# Side-chain requirements of a nanobody against an anti-anti-sigma regulatory factor

A largely helical protein surface poses a problem of both shape and polarity: a binder must cover nonpolar side chains while accommodating the hydroxyls, charges and backbone groups between them. On the anti-anti-sigma regulatory factor (antagonist of anti-sigma factor), the site combines leucine, valine, isoleucine and phenylalanine with serine, threonine and arginine. The binder is a 119-residue nanobody (VHH). Nothing here has been assayed; all structures and effects on binding are model predictions.

Target sequence: MTKIAYPRVLVETIHGVTIANFADTEILNEEVIGEIDEQLQELIGGLGQADLLLNFREVRLMSSTMLAVLLKFARRVSAAQGRLKLCCIAPDLAQVFKITRFDRIFEIYDEESKALDSF

Starting nanobody: EVQLVESGGGLVQPGGSLRLSCAASGFTFRLYIMSWVRQAPGKGLEWVSYIMSFVDYTNYADSVKGRFTISRDNSKNTLYLQMNSLRAEDTASYYCARLNVALKRYDVWGQGTLVTVSS

Numbering runs sequentially along each chain and follows no antibody scheme. All mutations are in the nanobody, and each variant is compared with the working design, the best obtained up to that point.

Initially, the nanobody's CDR1 loop meets target Ser64. CDR2 spans the target's helical stretch from Thr65 to Arg75 and reaches Thr100, Phe102 and Ile105, while CDR3 lies against target residues including Gln95, Val96 and Ile99. Framework Trp47 rests on target Arg101.

(1) The variant p.Tyr50Leu + p.Arg105Tyr is predicted to stabilize the complex. In CDR2, Tyr50 packs against target Thr100 and hydrogen-bonds to its backbone, whereas Leu50 only grazes Ile99 and Thr100. Binder Tyr57 now makes the backbone bond and packs on target Phe102, and binder Asn59 reaches target Arg101. In CDR3, Tyr105 lacks even the arginine's faint contact with target Ile99. The smaller residue at 50 may let Tyr57 settle in, although neither mutation is tested alone. Both enter the working design.

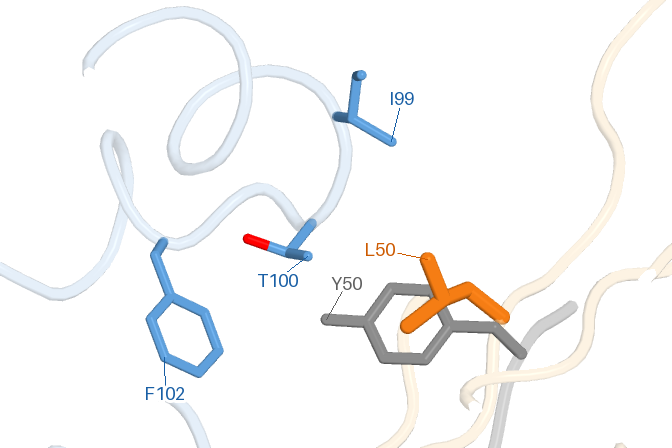
The p.Tyr50Leu site with target Ile99, Thr100 and Phe102, showing the old side chain in gray, the new in orange and target residues in blue. Each close-up shows one of several predicted models, with close polar atoms joined by dashes; the text follows the consensus of the predictions, so the two can differ.

(2) With p.Tyr57Phe + p.Leu99Ile, the prediction is strong destabilization. Phe57 keeps target Leu71 and exchanges Phe102 for Ile105, but has no hydroxyl to offer the Thr100 backbone. In CDR3, the new isoleucine packs on target Ile99 as the leucine does. Binder Leu50 gains packing, yet binder Leu31 loses its backbone bond to target Ser64, and Val55 and Asn59 also lose contacts. The missing hydroxyl plausibly contributes by letting the interface shift.

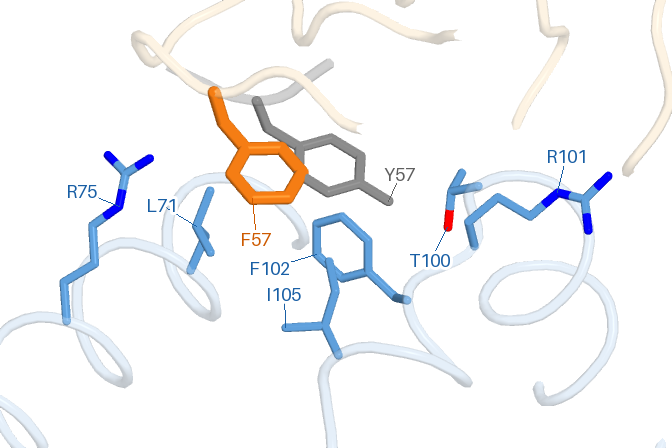
The p.Tyr57Phe site with target Leu71, Thr100, Phe102 and Ile105.

(3) A large predicted destabilization follows p.Ile33Phe + p.Tyr57Arg. The variant cannot be placed confidently on the target, so its contacts are unknown. Phenylalanine may crowd the spot where Ile33 of CDR1 meets target Ser64, while arginine puts a charge where Tyr57 covers nonpolar Leu71 and Phe102.

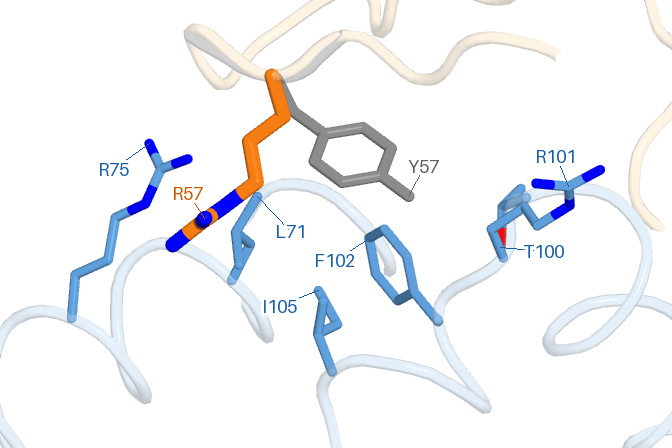
The p.Tyr57Arg mutation laid onto the working design's pose, with target Leu71, Arg75, Thr100 and Phe102.

(4) The pair p.Ile33Asn + p.Asn59Trp is predicted to destabilize the complex greatly, and no reliable binding geometry emerges. A polar amide replaces the hydrocarbon against target Ser64, and a bulky indole replaces the small CDR2 residue against target Arg101. Either could be responsible.

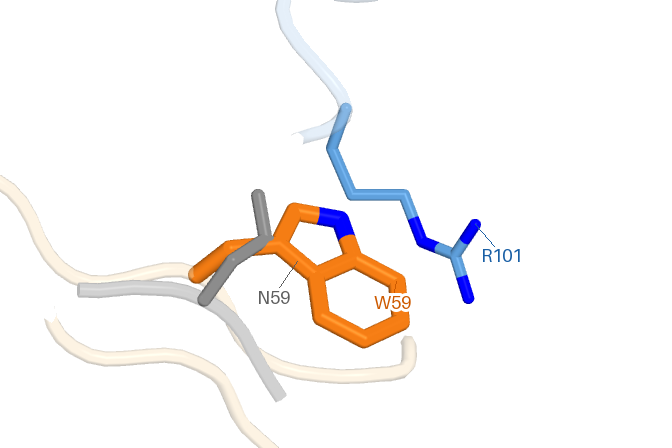
The p.Asn59Trp site with target Arg101.

(5) For p.Tyr57Phe + p.Lys104Trp, the model predicts marked destabilization. Lys104 of CDR3 lies along target Asp92, Gln95 and Val96. Trp104 instead hydrogen-bonds to the Met62 backbone and packs on Ser63, Ser64, Leu67, Val96, Ile99 and Thr100. Phe57 retains nonpolar packing but lacks the Thr100 bond, and binder Leu31, Val55 and Asn59 lose the same contacts as in variant 2. This recurrence implicates the shared phenylalanine and shows that extensive new packing need not improve a design.

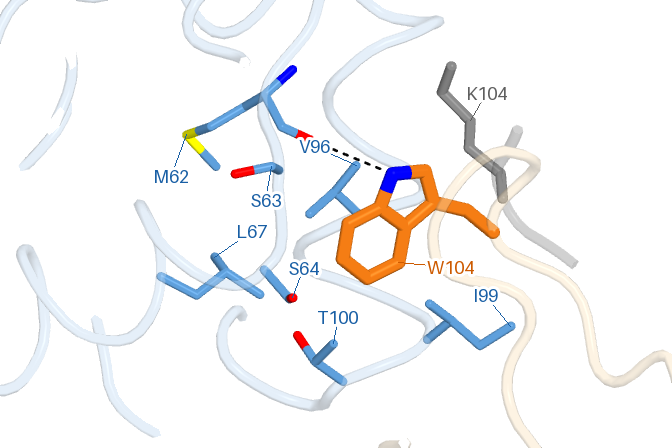
The p.Lys104Trp site with target Met62, Ser64, Leu67, Val96 and Ile99.

(6) Introducing p.Ser53Ala + p.Leu99Trp is predicted to destabilize the complex severely, leaving its arrangement uncertain. Ser53 of CDR2 has no persistent target contact, whereas binder Leu99 packs on target Ile99. An oversized indole there is the likelier cause, though the serine could support its own loop.

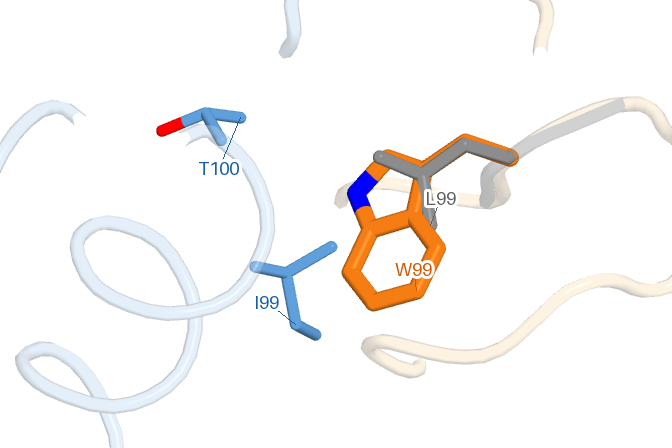
The p.Leu99Trp mutation superimposed on the working design's pose, with target Ile99 and Thr100.

(7) The variant p.Leu50Thr + p.Leu99Arg is strongly destabilizing in the prediction and yields no dependable model of the complex. Both leucines lie by target Ile99, with Leu50 only brushing it. A shorter, polar threonine and a charged arginine probably suit this hydrocarbon surface poorly.

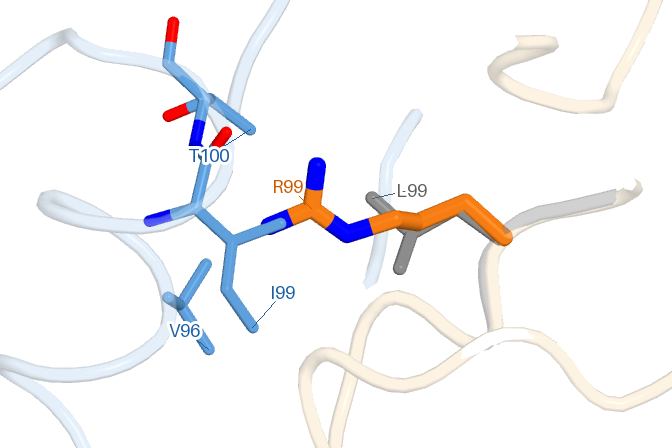
The p.Leu99Arg mutation laid onto the working design's pose, with target Val96, Ile99 and Thr100.

(8) Combining p.Met52Phe + p.Tyr57Arg gives a large predicted loss of stability, with no trustworthy placement. Met52 of CDR2 fits against target Leu67, Ala68 and Phe102, where a rigid ring may adapt less readily than a flexible thioether. Arg57 also occurs in variant 3, however, and could account for the result alone.

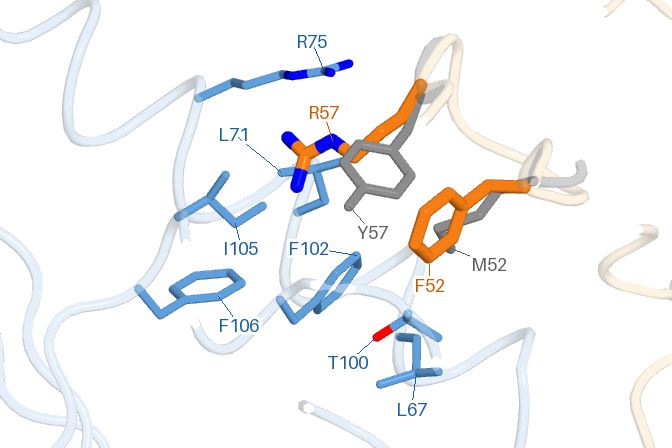
The p.Met52Phe + p.Tyr57Arg mutations overlaid on the working design's pose, with target Leu67, Leu71, Thr100 and Phe102.

(9) The mutations p.Tyr57Ala + p.Leu99Asp are predicted to destabilize the complex sharply. The pose is unresolved, but the chemistry suggests why: alanine removes both the ring against target Leu71 and Phe102 and the hydroxyl serving Thr100, while aspartate brings a carboxylate toward nonpolar target Ile99.

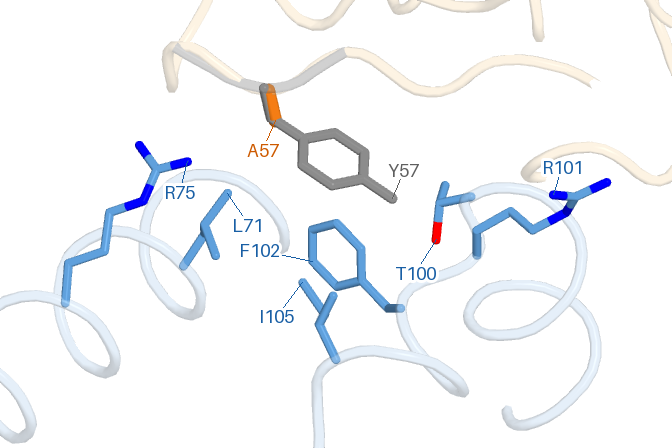
The p.Tyr57Ala mutation laid onto the working design's pose, with target Leu71, Thr100 and Phe102.

(10) Substantial destabilization is predicted for p.Met52Lys + p.Leu99Trp, whose position on the target remains in doubt. Lysine resembles methionine in reach, but would carry a charge in among target Leu67, Ala68 and Phe102. Its effect cannot be separated from that of Trp99, shared with variant 6.

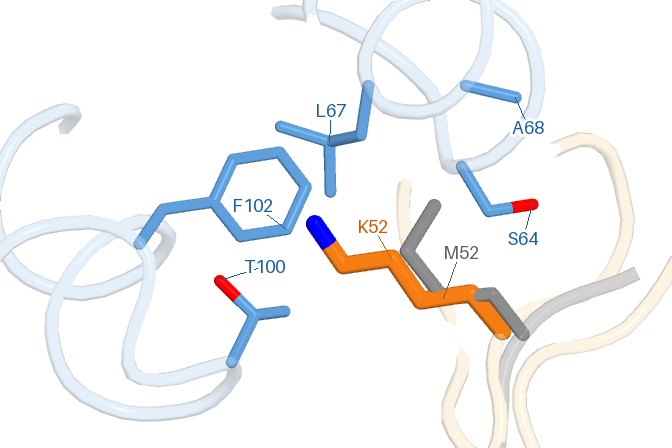
The p.Met52Lys mutation superimposed on the working design's pose, with target Leu67, Ala68 and Phe102.

(11) With p.Leu99Asn + p.Tyr106Ile, the complex is predicted to be greatly destabilized. Asn99 scarcely reaches target Ile99, and Ile106 loses the tyrosine's light contact with it. Binder Val101, although unchanged, no longer packs on target Ser63, Ser64 and Leu67. The mutated positions may therefore help hold CDR3 in place.

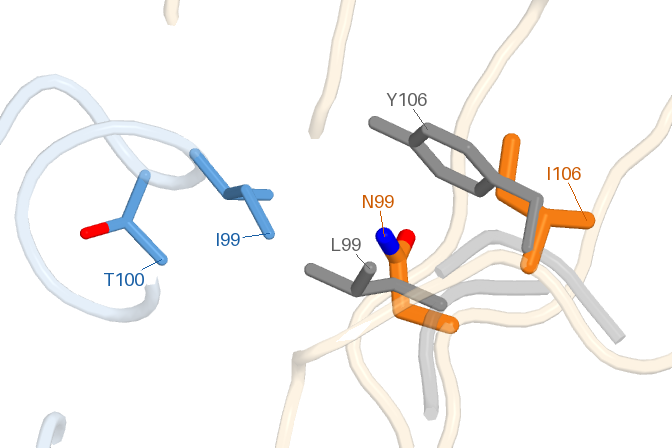
The p.Leu99Asn + p.Tyr106Ile sites with target Ile99 and Thr100.

(12) The model predicts that p.Leu31Lys + p.Phe54Leu stabilizes the complex. Lys31 in CDR1 keeps the backbone hydrogen bond to target Ser64, an interaction that needs no particular side chain. In CDR2, Phe54 only skims target Thr65 and Ala68 in the working design, whereas Leu54 packs on Thr65. The smaller aliphatic group may fit this helix more closely, though the lysine could also contribute. Both mutations are carried forward.

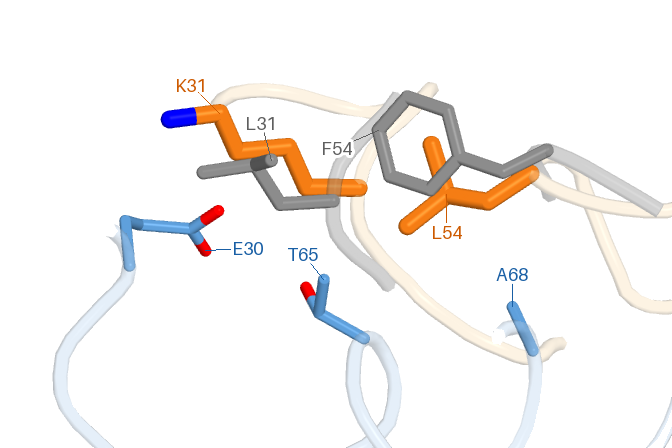
The p.Leu31Lys + p.Phe54Leu sites with target Glu30, Thr65 and Ala68.

(13) The pair p.Leu99Val + p.Lys104Asn is predicted to destabilize the complex considerably. Val99 still packs on target Ile99. Lys104, which in the current working design forms a salt bridge with target Asp92 and packs on Gln95 and Val96, gives way to an asparagine touching only Gln95. Lost cover of Val96 or the shorter, branched residue at binder position 99 may be responsible.

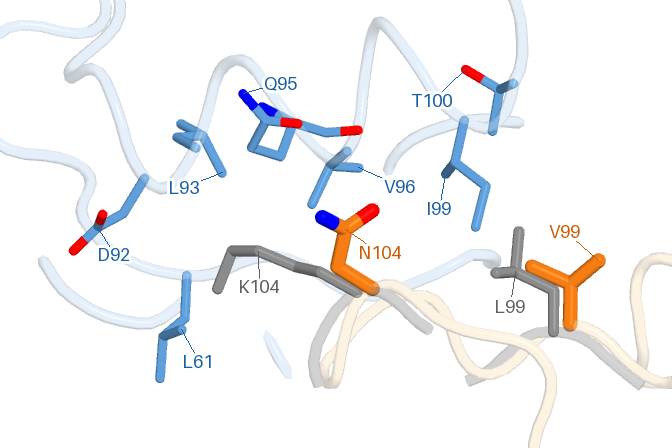
The p.Leu99Val + p.Lys104Asn sites with target Asp92, Gln95, Val96 and Ile99.

(14) For p.Met52Ile + p.Tyr106Arg, predicted destabilization is again large, and no convincing pose is found. Isoleucine stays nonpolar, but branches near the backbone and may not follow methionine's path between target Leu67, Ala68 and Phe102. Arginine adds charge where Tyr106 now packs on target Ile99.

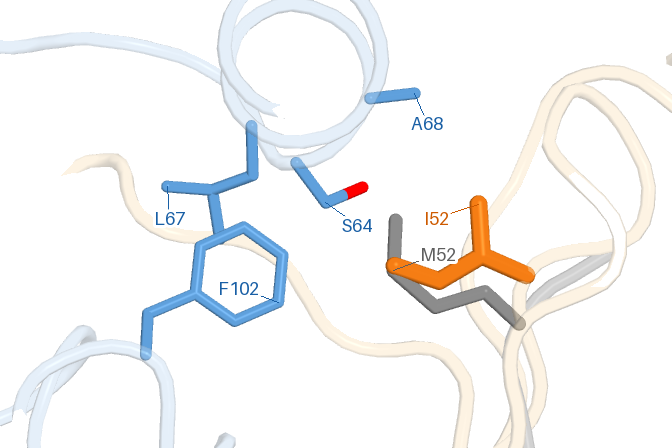
The p.Met52Ile mutation laid onto the working design's pose, with target Leu67, Ala68 and Phe102.

(15) The variant p.Ile33Tyr + p.Tyr57Gln is predicted to destabilize the complex heavily and cannot be positioned with confidence. Glutamine can donate a hydrogen bond, but lacks the ring that here covers target Leu71, Phe102 and Ile105. Tyrosine at 33 may also be too large beside target Ser64.

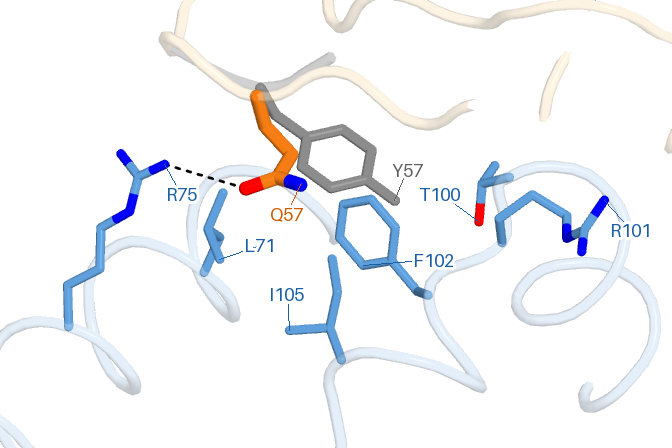
The p.Tyr57Gln mutation overlaid on the working design's pose, with target Leu71, Thr100, Phe102 and Ile105.

(16) Introducing p.Arg30Tyr + p.Lys104Ala is predicted to stabilize the complex. Neither residue at CDR1 position 30 contacts the target persistently. Ala104 gives up the salt bridge to target Asp92 but, unlike Asn104, keeps packing on both Gln95 and Val96. The salt bridge is thus dispensable in this combination, making its loss a less likely explanation for variant 13. The contacts do not explain the gain itself. Both mutations join the working design.

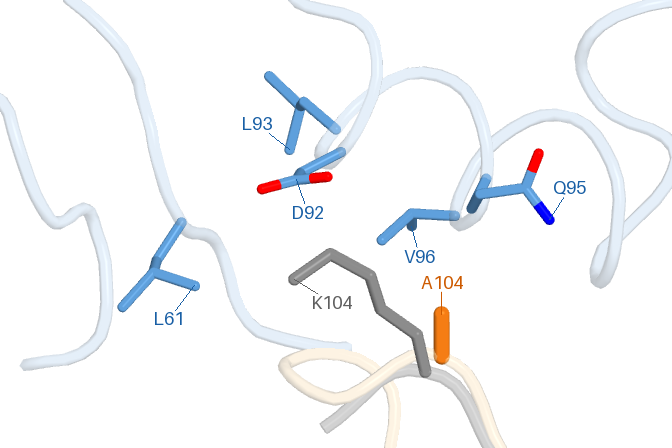
The p.Lys104Ala site with target Asp92, Gln95 and Val96.

(17) The combination p.Ile33Val + p.Leu50Tyr is predicted to destabilize the complex. Val33 retains only a faint contact with target Ser64. Tyr50 packs on target Thr100, as Leu50 does by this stage, and recovers its backbone hydrogen bond, while Tyr57 loses that bond. Binder Met52 and Tyr57 both leave target Phe102, gaining Leu71 and Ile105 respectively. This partly reverses variant 1 and suggests that the tyrosines compete for Thr100, although the shortened residue 33 may share the cost.

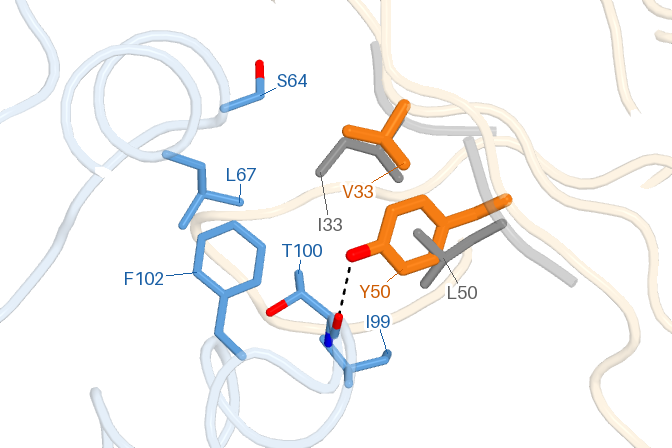
The p.Ile33Val + p.Leu50Tyr sites with target Ser64, Thr100 and Phe102.

The best design overall is variant 16, which carries p.Arg30Tyr + p.Leu31Lys + p.Tyr50Leu + p.Phe54Leu + p.Lys104Ala + p.Arg105Tyr. Its interface is modelled with confidence, and its complex is predicted to be far more stable than the starting one.

Final nanobody: EVQLVESGGGLVQPGGSLRLSCAASGFTFYKYIMSWVRQAPGKGLEWVSLIMSLVDYTNYADSVKGRFTISRDNSKNTLYLQMNSLRAEDTASYYCARLNVALAYYDVWGQGTLVTVSS

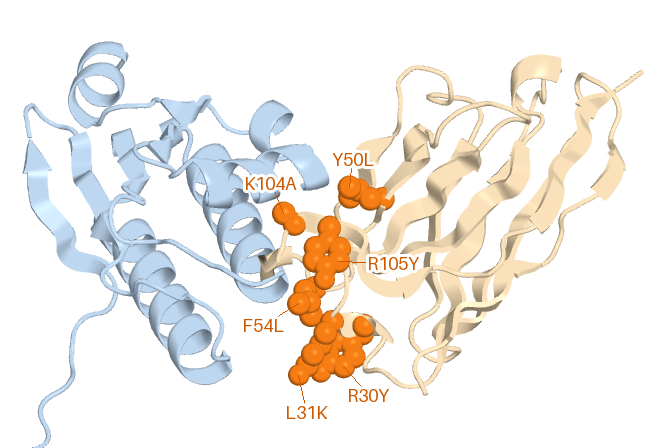
The whole final complex, with the target in pale blue, the nanobody in pale orange and side chains that differ from the start as orange spheres.

Because all mutations come in pairs, preferences at single positions remain inferences. The predictions favor a CDR2 that covers the target's Leu67, Ala68, Leu71 and Phe102 with flexible Met52, compact Val55 and aromatic Tyr57. Tyrosine at 57 supplies both a ring and a hydrogen bond to the target's Thr100 backbone, apparently helped by leucine rather than a competing tyrosine at 50. Leucine at 54 suits target Thr65, and Trp47 and Asn59 rest on target Arg101.

Elsewhere, the favored design keeps binder Leu99 and Tyr106 against target Ile99, Val101 against target Ser63, Ser64, Leu67 and Val96, and Ile33 against target Ser64. A small alanine at 104 suffices beside target Gln95 and Val96. The backbone hydrogen bonds from binder residues 31 and 56 to target Ser64 and Arg75 are preserved.

The predictions argue against adding charge at binder positions 52, 57 and 99, placing large rings at 33, 52 and 99, or removing the Tyr57 hydroxyl. Even conservative replacements of Ile33, Met52 and Leu99 appear only in variants predicted to be less stable, so this target seems to favor closely matched nonpolar shapes over added bulk.